Antibody replacements at an interface with ribonuclease P protein

The target is the ribonuclease P protein component from a Hydrogenedentes bacterium: MSLLMAGQNAFPPCEHLTKRAEYLHVYEHGRKWVGRQFIFYLVRDEGVDRRFGVAVTRKVGNAVVRNRVKRYIREAYRHHRHRLDTGIVMVIVARPYAAQLTCAESHDAIGGLFESGGVLSE

The starting antibody Fv, numbered sequentially along each chain, is: VH: DVQLVESGGGLVQPGGSRKLSCAASGFQYDFDSMHWVRQAPEMGLEWVAYIHVFADITYYGDTVKGRFTISRDNPKNTLFLQMTSLRSEDTAMYYCARKTNGYGGDPRIKYYWGQGTSVTVSS VL: NIMLTQSPSSLAVSAGERVTMSCKSTQSLKSKYLSKDALAWYQQKPGQSPKLLIYWASTRASGVPDRFTGSGSGTDFTLTINSVQPEDLAVYYCHQSLNLLTFGGGTKLEIK

This is the structural model for those sequences.
């Protein structure tokens, strides 16, 4: 795990999207961008702070592979968190090809999706 | 043009099984979530099931949970509904539907519906 | 489960009249993620598949005429047709997508 500046790179529990109904709600209402390795869902509203969910299904690989992919996605979120807008709810869904990416490649792909969604500030 | 064509309906006896198909064309099928919605004769609409682009992410309505299974074959652009333990109250027109979540720069939400396939559960 | 009750079950009006119909939910449909209500209205003309009219309680879907207006929040929602046209003959359904997905029972609109 990379140690980063406190608060700037946190993923506090209040930002976690945890319930199945919450994920369905985002799938139903969010805009999406589809990359080769990930699908990015975005719901944007001024009344919501920041929430982030990760979905990695069995099609991505075994438990070891899935946990690695989840870790890379969460690290990408932590890395960008200080530049992320408030008032957003996001979900990243890993596609099977995500299992083939290095950490750096995963971070780049997810950063590109955040840029495409217009959720990063300068 | 988006096209959704359901098939596999027909007459089936109570307790029986039936598998419905929905052939999709005119969009990137493996990028979109899909639904089944049904409508009993002269009745309202009832949501049946949802499947994400990944077949492992599924949701069901309470009246069909445990009896129906939604699935998809992305290489063949086909959505399925496997129905078992059928009852007379499952008699309905079954629609498949595609939802768009604002692809790229278009934020608008749209549903596209097929024309439906009729299932009649009767002895 | 969230239940939706629509009223009236049917109504008949003359072309050009203003129509309102109600959808009431057993729970607030306000999304804590959207600060919007997860309520939609669908139109189903005879022999046709349903068509989305309104989403997020008041946002018109693409290609929907201005005469269709959605309003309300929380548990009480209204669809208004400001000047009914003959082609508006249909059943209108409300639909919630806050927790799973459910439809109301429908309101049948007839033109005298």
């Amino acid at each position: 795990m990379s140690l980063l500046m406190a608060g700037q790179n946190a993923f506090p529990p209040c930002e976690h999207l945890t319930k199945r109904a919450e994920y369905l709600h985002v799938y139903e209402h969010g805009r999406k961008w589809v990359g080769r390795q990930f699908i990015f869902y975005l719901v944007r509203d001024e009344g919501v702070d920041r929430r982030f969910g990760v979905a990695v299904t069995r099609k991505v690989g075994n438990a070891v592979v899935r946990n690695r992919v989840k870790r890379y996605i969460r690290e990408a979120y932590r890395h960008h968190r200080h530049r992320l807008d408030t008032g957003i709810v996001m979900v990243i869904v890993a596609r099977p090809y995500a299992a083939q990416l290095t950490c750096a490649e995963s971070h780049d792909a997810i950063g590109g999706l955040f840029e495409s969604g217009g959720v990063l500030s300068e | 043009d988006v096209q959704l064509v359901e098939s596999g309906g027909g007459l089936v006896q109570p307790g029986g099984s039936r598998k419905l198909s929905c052939a999709a064309s005119g969009f990137q099928y493996d990028f979109d979530s899909m639904h089944w919605v049904r409508q009993a004769p002269e009745m309202g609409l009832e949501w049946v099931a949802y499947i994400h682009v990944f077949a492992d992410i599924t949701y069901y309505g309470d009246t069909v949970k445990g009896r129906f299974t939604i699935s998809r074959d992305n290489p063949k652009n086909t959505l399925f509904l496997q129905m078992t333990s059928l009852r007379s109250e499952d008699t309905a027109m079954y629609y498949c539907a595609r939802k768009t979540n604002g692809y790229g720069g278009d934020p608008r939400i749209k549903y596209y519906w097929g024309q439906g396939t009729s299932v009649t559960v009767s002895s | 489960n969230i239940m939706l009750t629509q009223s009236p079950s049917s109504l008949a009006v003359s072309a050009g009249e203003r129509v309102t119909m109600s959808c009431k939910s057993t729970q607030s449909l306000k999304s804590k993620y959207l600060s919007k209500d997860a309520l939609a209205w669908y139109q189903q003309k005879p022999g046709q598949s349903p068509k989305l009219l309104i989403y997020w309680a008041s946002t018109r879907a693409s290609g929907v005429p201005d005469r269709f207006t959605g309003s309300g929040s929380g548990t009480d929602f209204t669809l208004t047709i400001n000047s009914v046209q003959p082609e508006d003959l249909a059943v209108y359904y409300c639909h919630q997508s806050l927790n799973l997905l459910t439809f109301g029972g429908g309101t049948k609109l007839e033109i005298k």

All structures here are predicted, and every change in binding comes from a computational assessment of them rather than a measurement.

The first design has phenylalanine in place of heavy-chain Tyr59, in CDR-H2, and serine in place of heavy-chain Gly102, in CDR-H3. It is predicted to bind worse than the starting antibody. Tyr59 rests against target Arg20 and Leu24 and hydrogen-bonds to the Arg20 backbone, while Gly102 only grazes target Arg31 and Lys32. Phenylalanine lacks the hydroxyl for that bond, but with paired replacements and no reliable model of the complex, the cause stays open. The starting antibody remains the current lead.

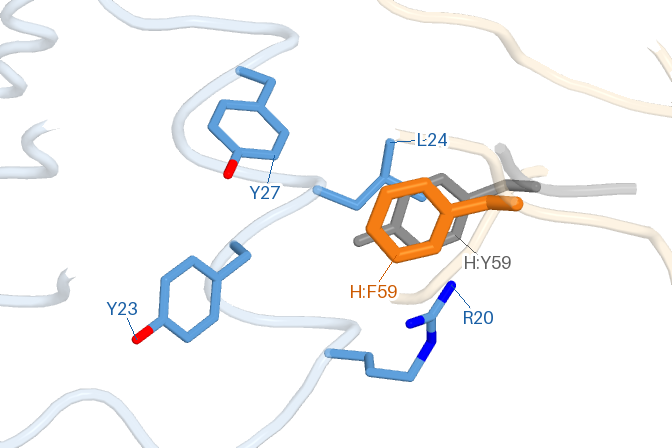
Phenylalanine (orange) in place of heavy-chain Tyr59 (gray), with target Arg20, Tyr23, Leu24 and Tyr27 in blue. Only one of the repeated predictions is pictured each time, with dashes for its possible hydrogen bonds; the discussion ignores those that don't recur across predictions.

With valine in place of heavy-chain Tyr50, in CDR-H2, the design scores far below the current lead. The tyrosine lies against Leu24 and Tyr27 on a target helix. Valine's placement is uncertain, but its short, branched side chain probably cannot cover the same surface.

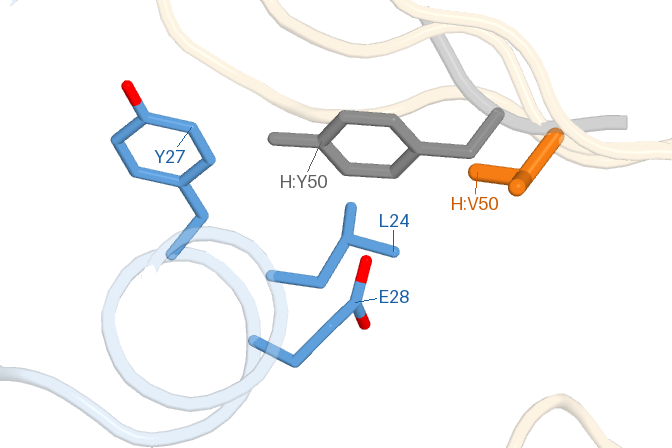
Valine in place of heavy-chain Tyr50, with target Leu24, Tyr27 and Glu28.

Arginine in place of heavy-chain Tyr50, together with tyrosine in place of heavy-chain Gly105 in CDR-H3, gives a far poorer predicted binder. Gly105 only brushes target Arg31, and the new contacts cannot be assigned reliably. Either replacement could be responsible, although arginine, like valine, removes an aromatic ring that seems suited to target Leu24 and Tyr27.

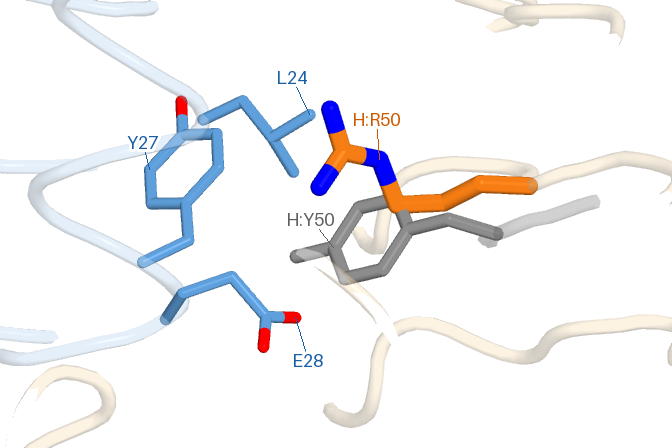
Arginine in place of heavy-chain Tyr50, laid onto the earlier design's pose, with target Leu24, Tyr27 and Glu28.

Glycine in place of heavy-chain Tyr59 is predicted to bind far worse than the current lead. No dependable structure emerges, but glycine has neither the hydroxyl that bonds to the target's Arg20 backbone nor the ring that covers Arg20 and Leu24. The milder loss in the phenylalanine design suggests that the ring itself matters.

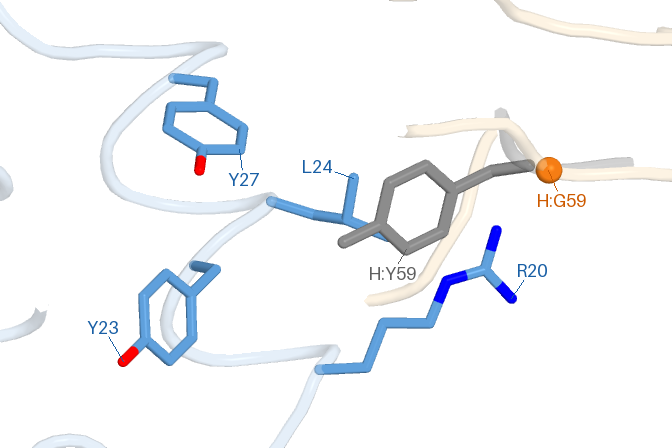
Glycine in place of heavy-chain Tyr59, with target Arg20, Tyr23, Leu24 and Tyr27.

A design with histidine in place of light-chain Ala38, in CDR-L1, scores far below the current lead. The alanine sits just within reach of target His25 and His29. An imidazole ring may crowd that space, though the modelled complex is too uncertain to show it.

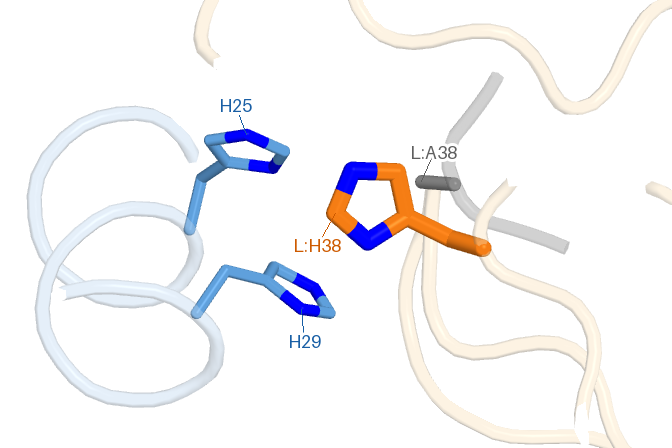
Histidine in place of light-chain Ala38, with target His25 and His29.

Aspartate in place of heavy-chain Val53, in CDR-H2, gives a better predicted binder. Valine makes only glancing contact with target Ile39, whereas aspartate forms a salt bridge with Lys32 on a target strand. Trading an underused hydrophobic group for a complementary charge plausibly explains the gain. Elsewhere, light-chain Leu34 gains contact with target His25, and heavy-chain Phe54 loses contact with target Val93. This design becomes the current lead, and Asp53 is carried forward.

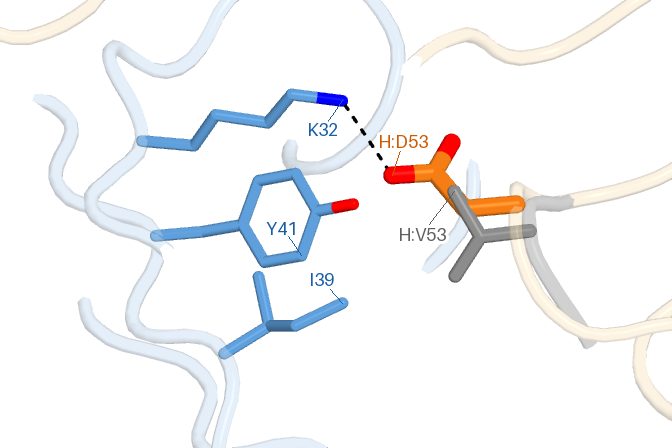
Aspartate in place of heavy-chain Val53, with target Lys32, Ile39 and Tyr41.

Proline in place of heavy-chain Gly102 comes with valine in place of light-chain Leu34, in CDR-L1, and the design is predicted to bind worse. Proline keeps the backbone hydrogen bond that Gly102 makes with target Lys32 in the current lead, and adds contact with target Arg31. Valine retains leucine's contacts with target His25, Val43 and Asp45 but no longer reaches His29. Hydrogen bonds from heavy-chain Tyr59 to the target's Leu24 backbone and from the light-chain Ser97 backbone to target His29 also disappear. Valine's shorter reach may contribute, but its effect cannot be separated from proline's.

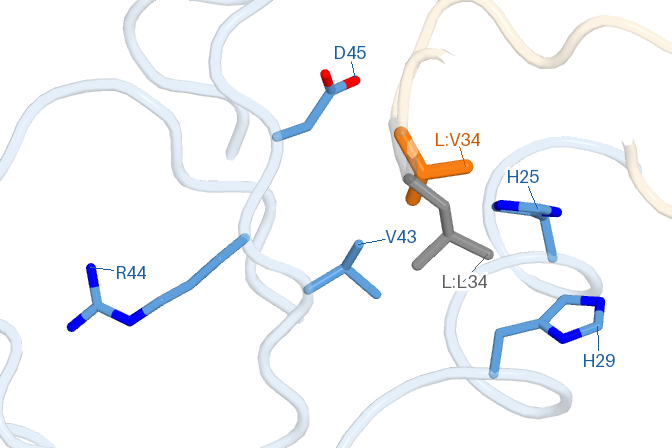
Valine in place of light-chain Leu34, with target His25, His29, Val43 and Asp45.

With glutamate in place of heavy-chain Tyr103, in CDR-H3, and isoleucine in place of light-chain Tyr33, in CDR-L1, the design scores far above the current lead. Tyr103 leans on target Lys32, while the glutamate finds no lasting partner. Tyr33 hydrogen-bonds to target Glu22 and Arg51. Isoleucine gives up those bonds, keeps contact with target His25 and Val89, and also settles against Glu22 and Val26. Nearby, light-chain Ser31 and Ser35 gain packing against target His25 and Asp45 respectively, and light-chain Lys36 forms a salt bridge with that aspartate, although some light-chain backbone hydrogen bonds are lost.

A compact hydrophobic side chain may fit this patch better and let the loop reseat, but neither replacement is tested alone. Both are carried forward in what is now the current lead.

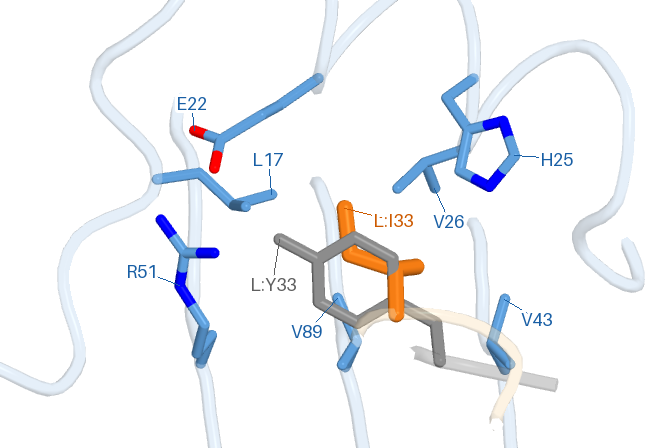
Isoleucine in place of light-chain Tyr33, with target Glu22, His25, Val26, Arg51 and Val89.

Leucine in place of light-chain Ala38 makes a far poorer predicted binder. Leucine presses against target His25 and His29, which alanine hardly reaches, and the heavy-chain contacts rearrange. Heavy-chain Asp32 takes over the salt bridge to target Lys32 from Asp53, and despite other gains in CDR-H1, heavy-chain Tyr50 and His52 lose contact with target Tyr27 and Val93 respectively. Together with the histidine result, this suggests that bulk here disturbs how the whole antibody sits.

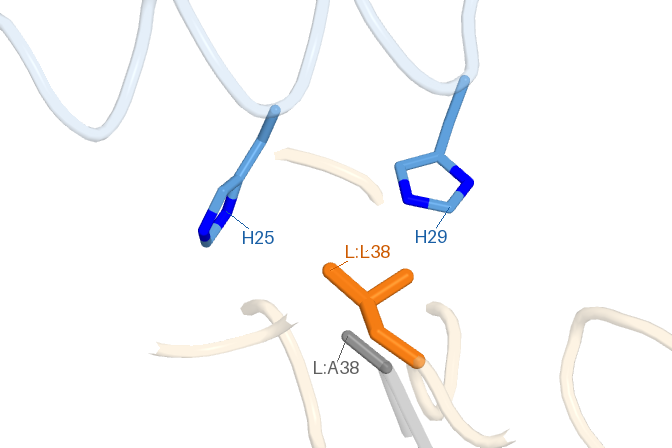
Leucine in place of light-chain Ala38, with target His25 and His29.

A design carrying arginine in place of heavy-chain His52, in CDR-H2, and aspartate in place of heavy-chain Gly105 is predicted to bind far worse. His52 nestles among target Tyr27, Tyr41 and Val93 and hydrogen-bonds to Tyr41. Arginine bonds to Tyr27 instead and loses Tyr41 altogether, while aspartate, like glycine, only skims target Arg31. Some contacts appear elsewhere, but heavy-chain Tyr50, Ile57 and Thr58 lose theirs with target Tyr27, Thr57 and Arg20 respectively. The long arginine may unsettle CDR-H2, though the aspartate could share the blame.

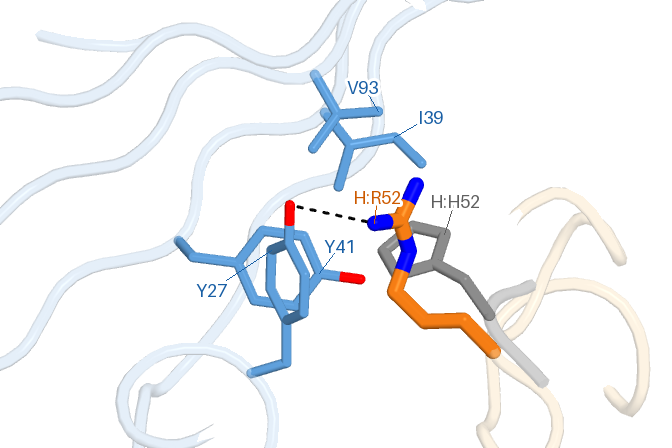
Arginine in place of heavy-chain His52, with target Tyr27, Ile39, Tyr41 and Val93.

Tyrosine in place of light-chain Leu98, in CDR-L3, scores far below the current lead. Leucine has only marginal contact with target Ala21 and His25, and tyrosine has similarly faint contact with His25. The contacts do not explain so large a loss.

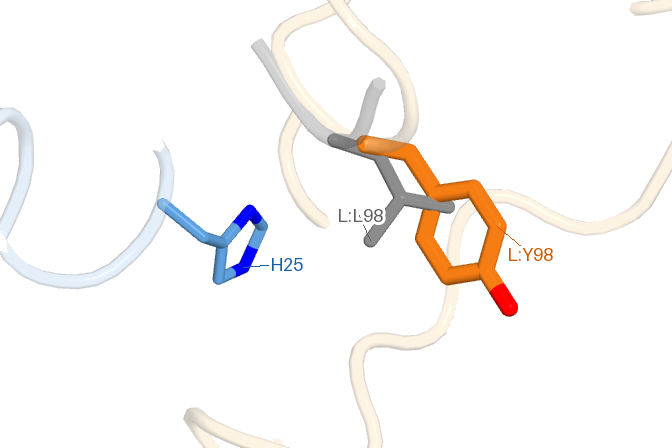
Tyrosine in place of light-chain Leu98, with target His25.

Combining threonine in place of heavy-chain Asn101, in CDR-H3, with leucine in place of light-chain Ala38 yields a far poorer predicted binder. Asn101 lies against target Gly30 and hydrogen-bonds to the backbone of both Tyr27 and Gly30, whereas threonine keeps only the Gly30 bond. Leucine again meets target His25 and His29. Light-chain Trp56 and Leu98 gain contacts with these histidines, but other contacts go, including that of light-chain Ile33 with target Val89. Since the leucine alone causes a large predicted loss, threonine's share is unknown.

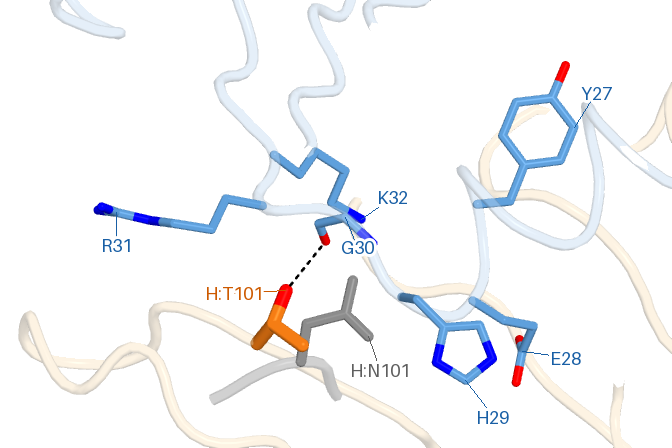
Threonine in place of heavy-chain Asn101, with the target segment from Tyr27 to Lys32.

With tyrosine in place of heavy-chain Asn101 as its only replacement, the design is predicted to bind worse than the current lead. Tyrosine still rests on target Gly30 but bonds to the backbone of neither Tyr27 nor Gly30. Asparagine's small amide, which can both donate and accept hydrogen bonds, appears better matched to this exposed backbone.

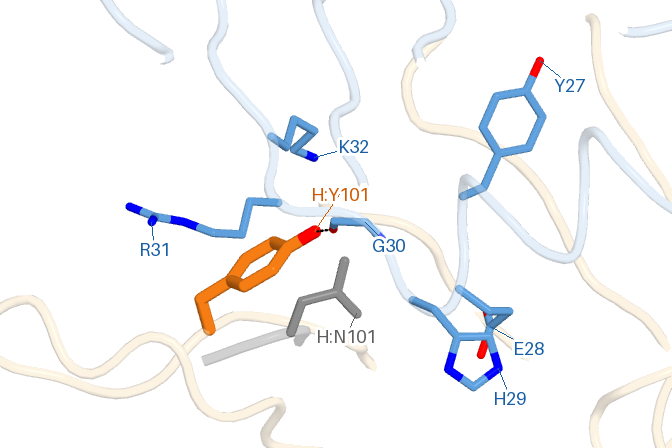
Tyrosine in place of heavy-chain Asn101, with the target segment from Tyr27 to Lys32.

Tryptophan in place of light-chain Leu34 scores far below the current lead. It keeps leucine's contacts with target His29 and Val43 but loses His25. Heavy-chain Tyr59 gains contact with target Tyr27, while the light-chain loop loses Ser31 packing against target His25, and both Ser35 packing and the Lys36 salt bridge at target Asp45. The large indole probably displaces the loop. Considered alongside the valine design, this suggests that leucine's size suits the site.

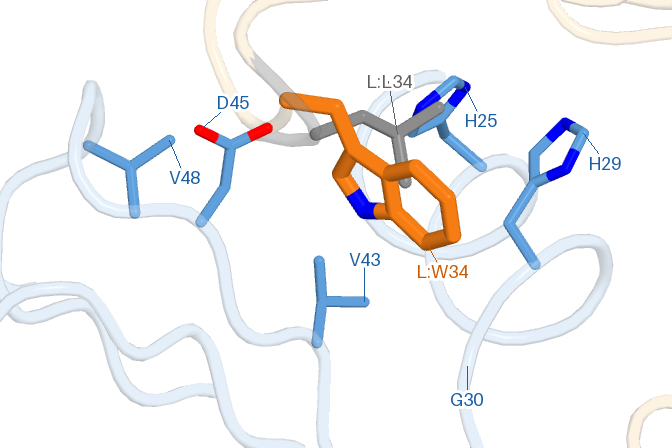
Tryptophan in place of light-chain Leu34, with target His25, His29, Val43 and Asp45.

The best design overall has aspartate in place of heavy-chain Val53, glutamate in place of heavy-chain Tyr103 and isoleucine in place of light-chain Tyr33. It is predicted to bind far better than the starting antibody, with moderate confidence in its modelled interface. Its sequence is: VH: DVQLVESGGGLVQPGGSRKLSCAASGFQYDFDSMHWVRQAPEMGLEWVAYIHDFADITYYGDTVKGRFTISRDNPKNTLFLQMTSLRSEDTAMYYCARKTNGEGGDPRIKYYWGQGTSVTVSS VL: NIMLTQSPSSLAVSAGERVTMSCKSTQSLKSKILSKDALAWYQQKPGQSPKLLIYWASTRASGVPDRFTGSGSGTDFTLTINSVQPEDLAVYYCHQSLNLLTFGGGTKLEIK

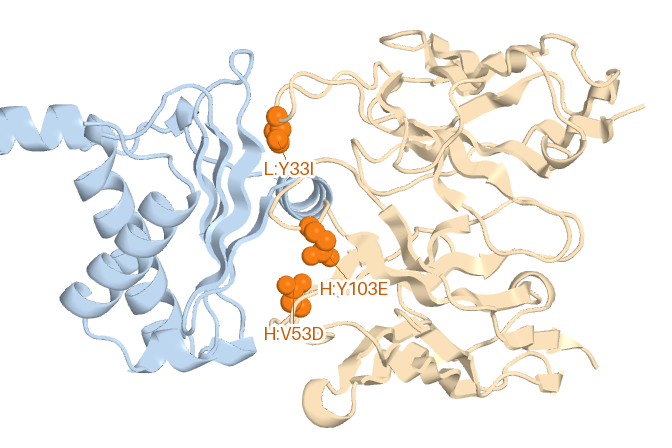
The whole final complex, with the target pale blue, the antibody pale orange and the side chains that differ from the start as orange spheres.

Against this target, the predictions favor a binder that grips the helix from Arg20 to His29 and the neighboring strands. On the heavy-chain side, they favor aromatic Tyr50 and Tyr59 against the helix, a negative charge at position 53 facing target Lys32, and a small amide at position 101 for the target's backbone. Heavy-chain His52 also seems worth keeping beside target Tyr41, though it is replaced only as part of a pair.

On the light-chain side, the predictions favor medium-sized hydrophobic residues: Leu34 across target His25, His29 and Val43, and Ile33, tested only with heavy-chain Glu103, against target Val26 and Val89. In that arrangement light-chain Lys36 can pair with target Asp45. They disfavor stripping the rings from heavy-chain positions 50 and 59 or adding bulk at light-chain positions 34, 38 and 98, even where a larger side chain makes new local contacts.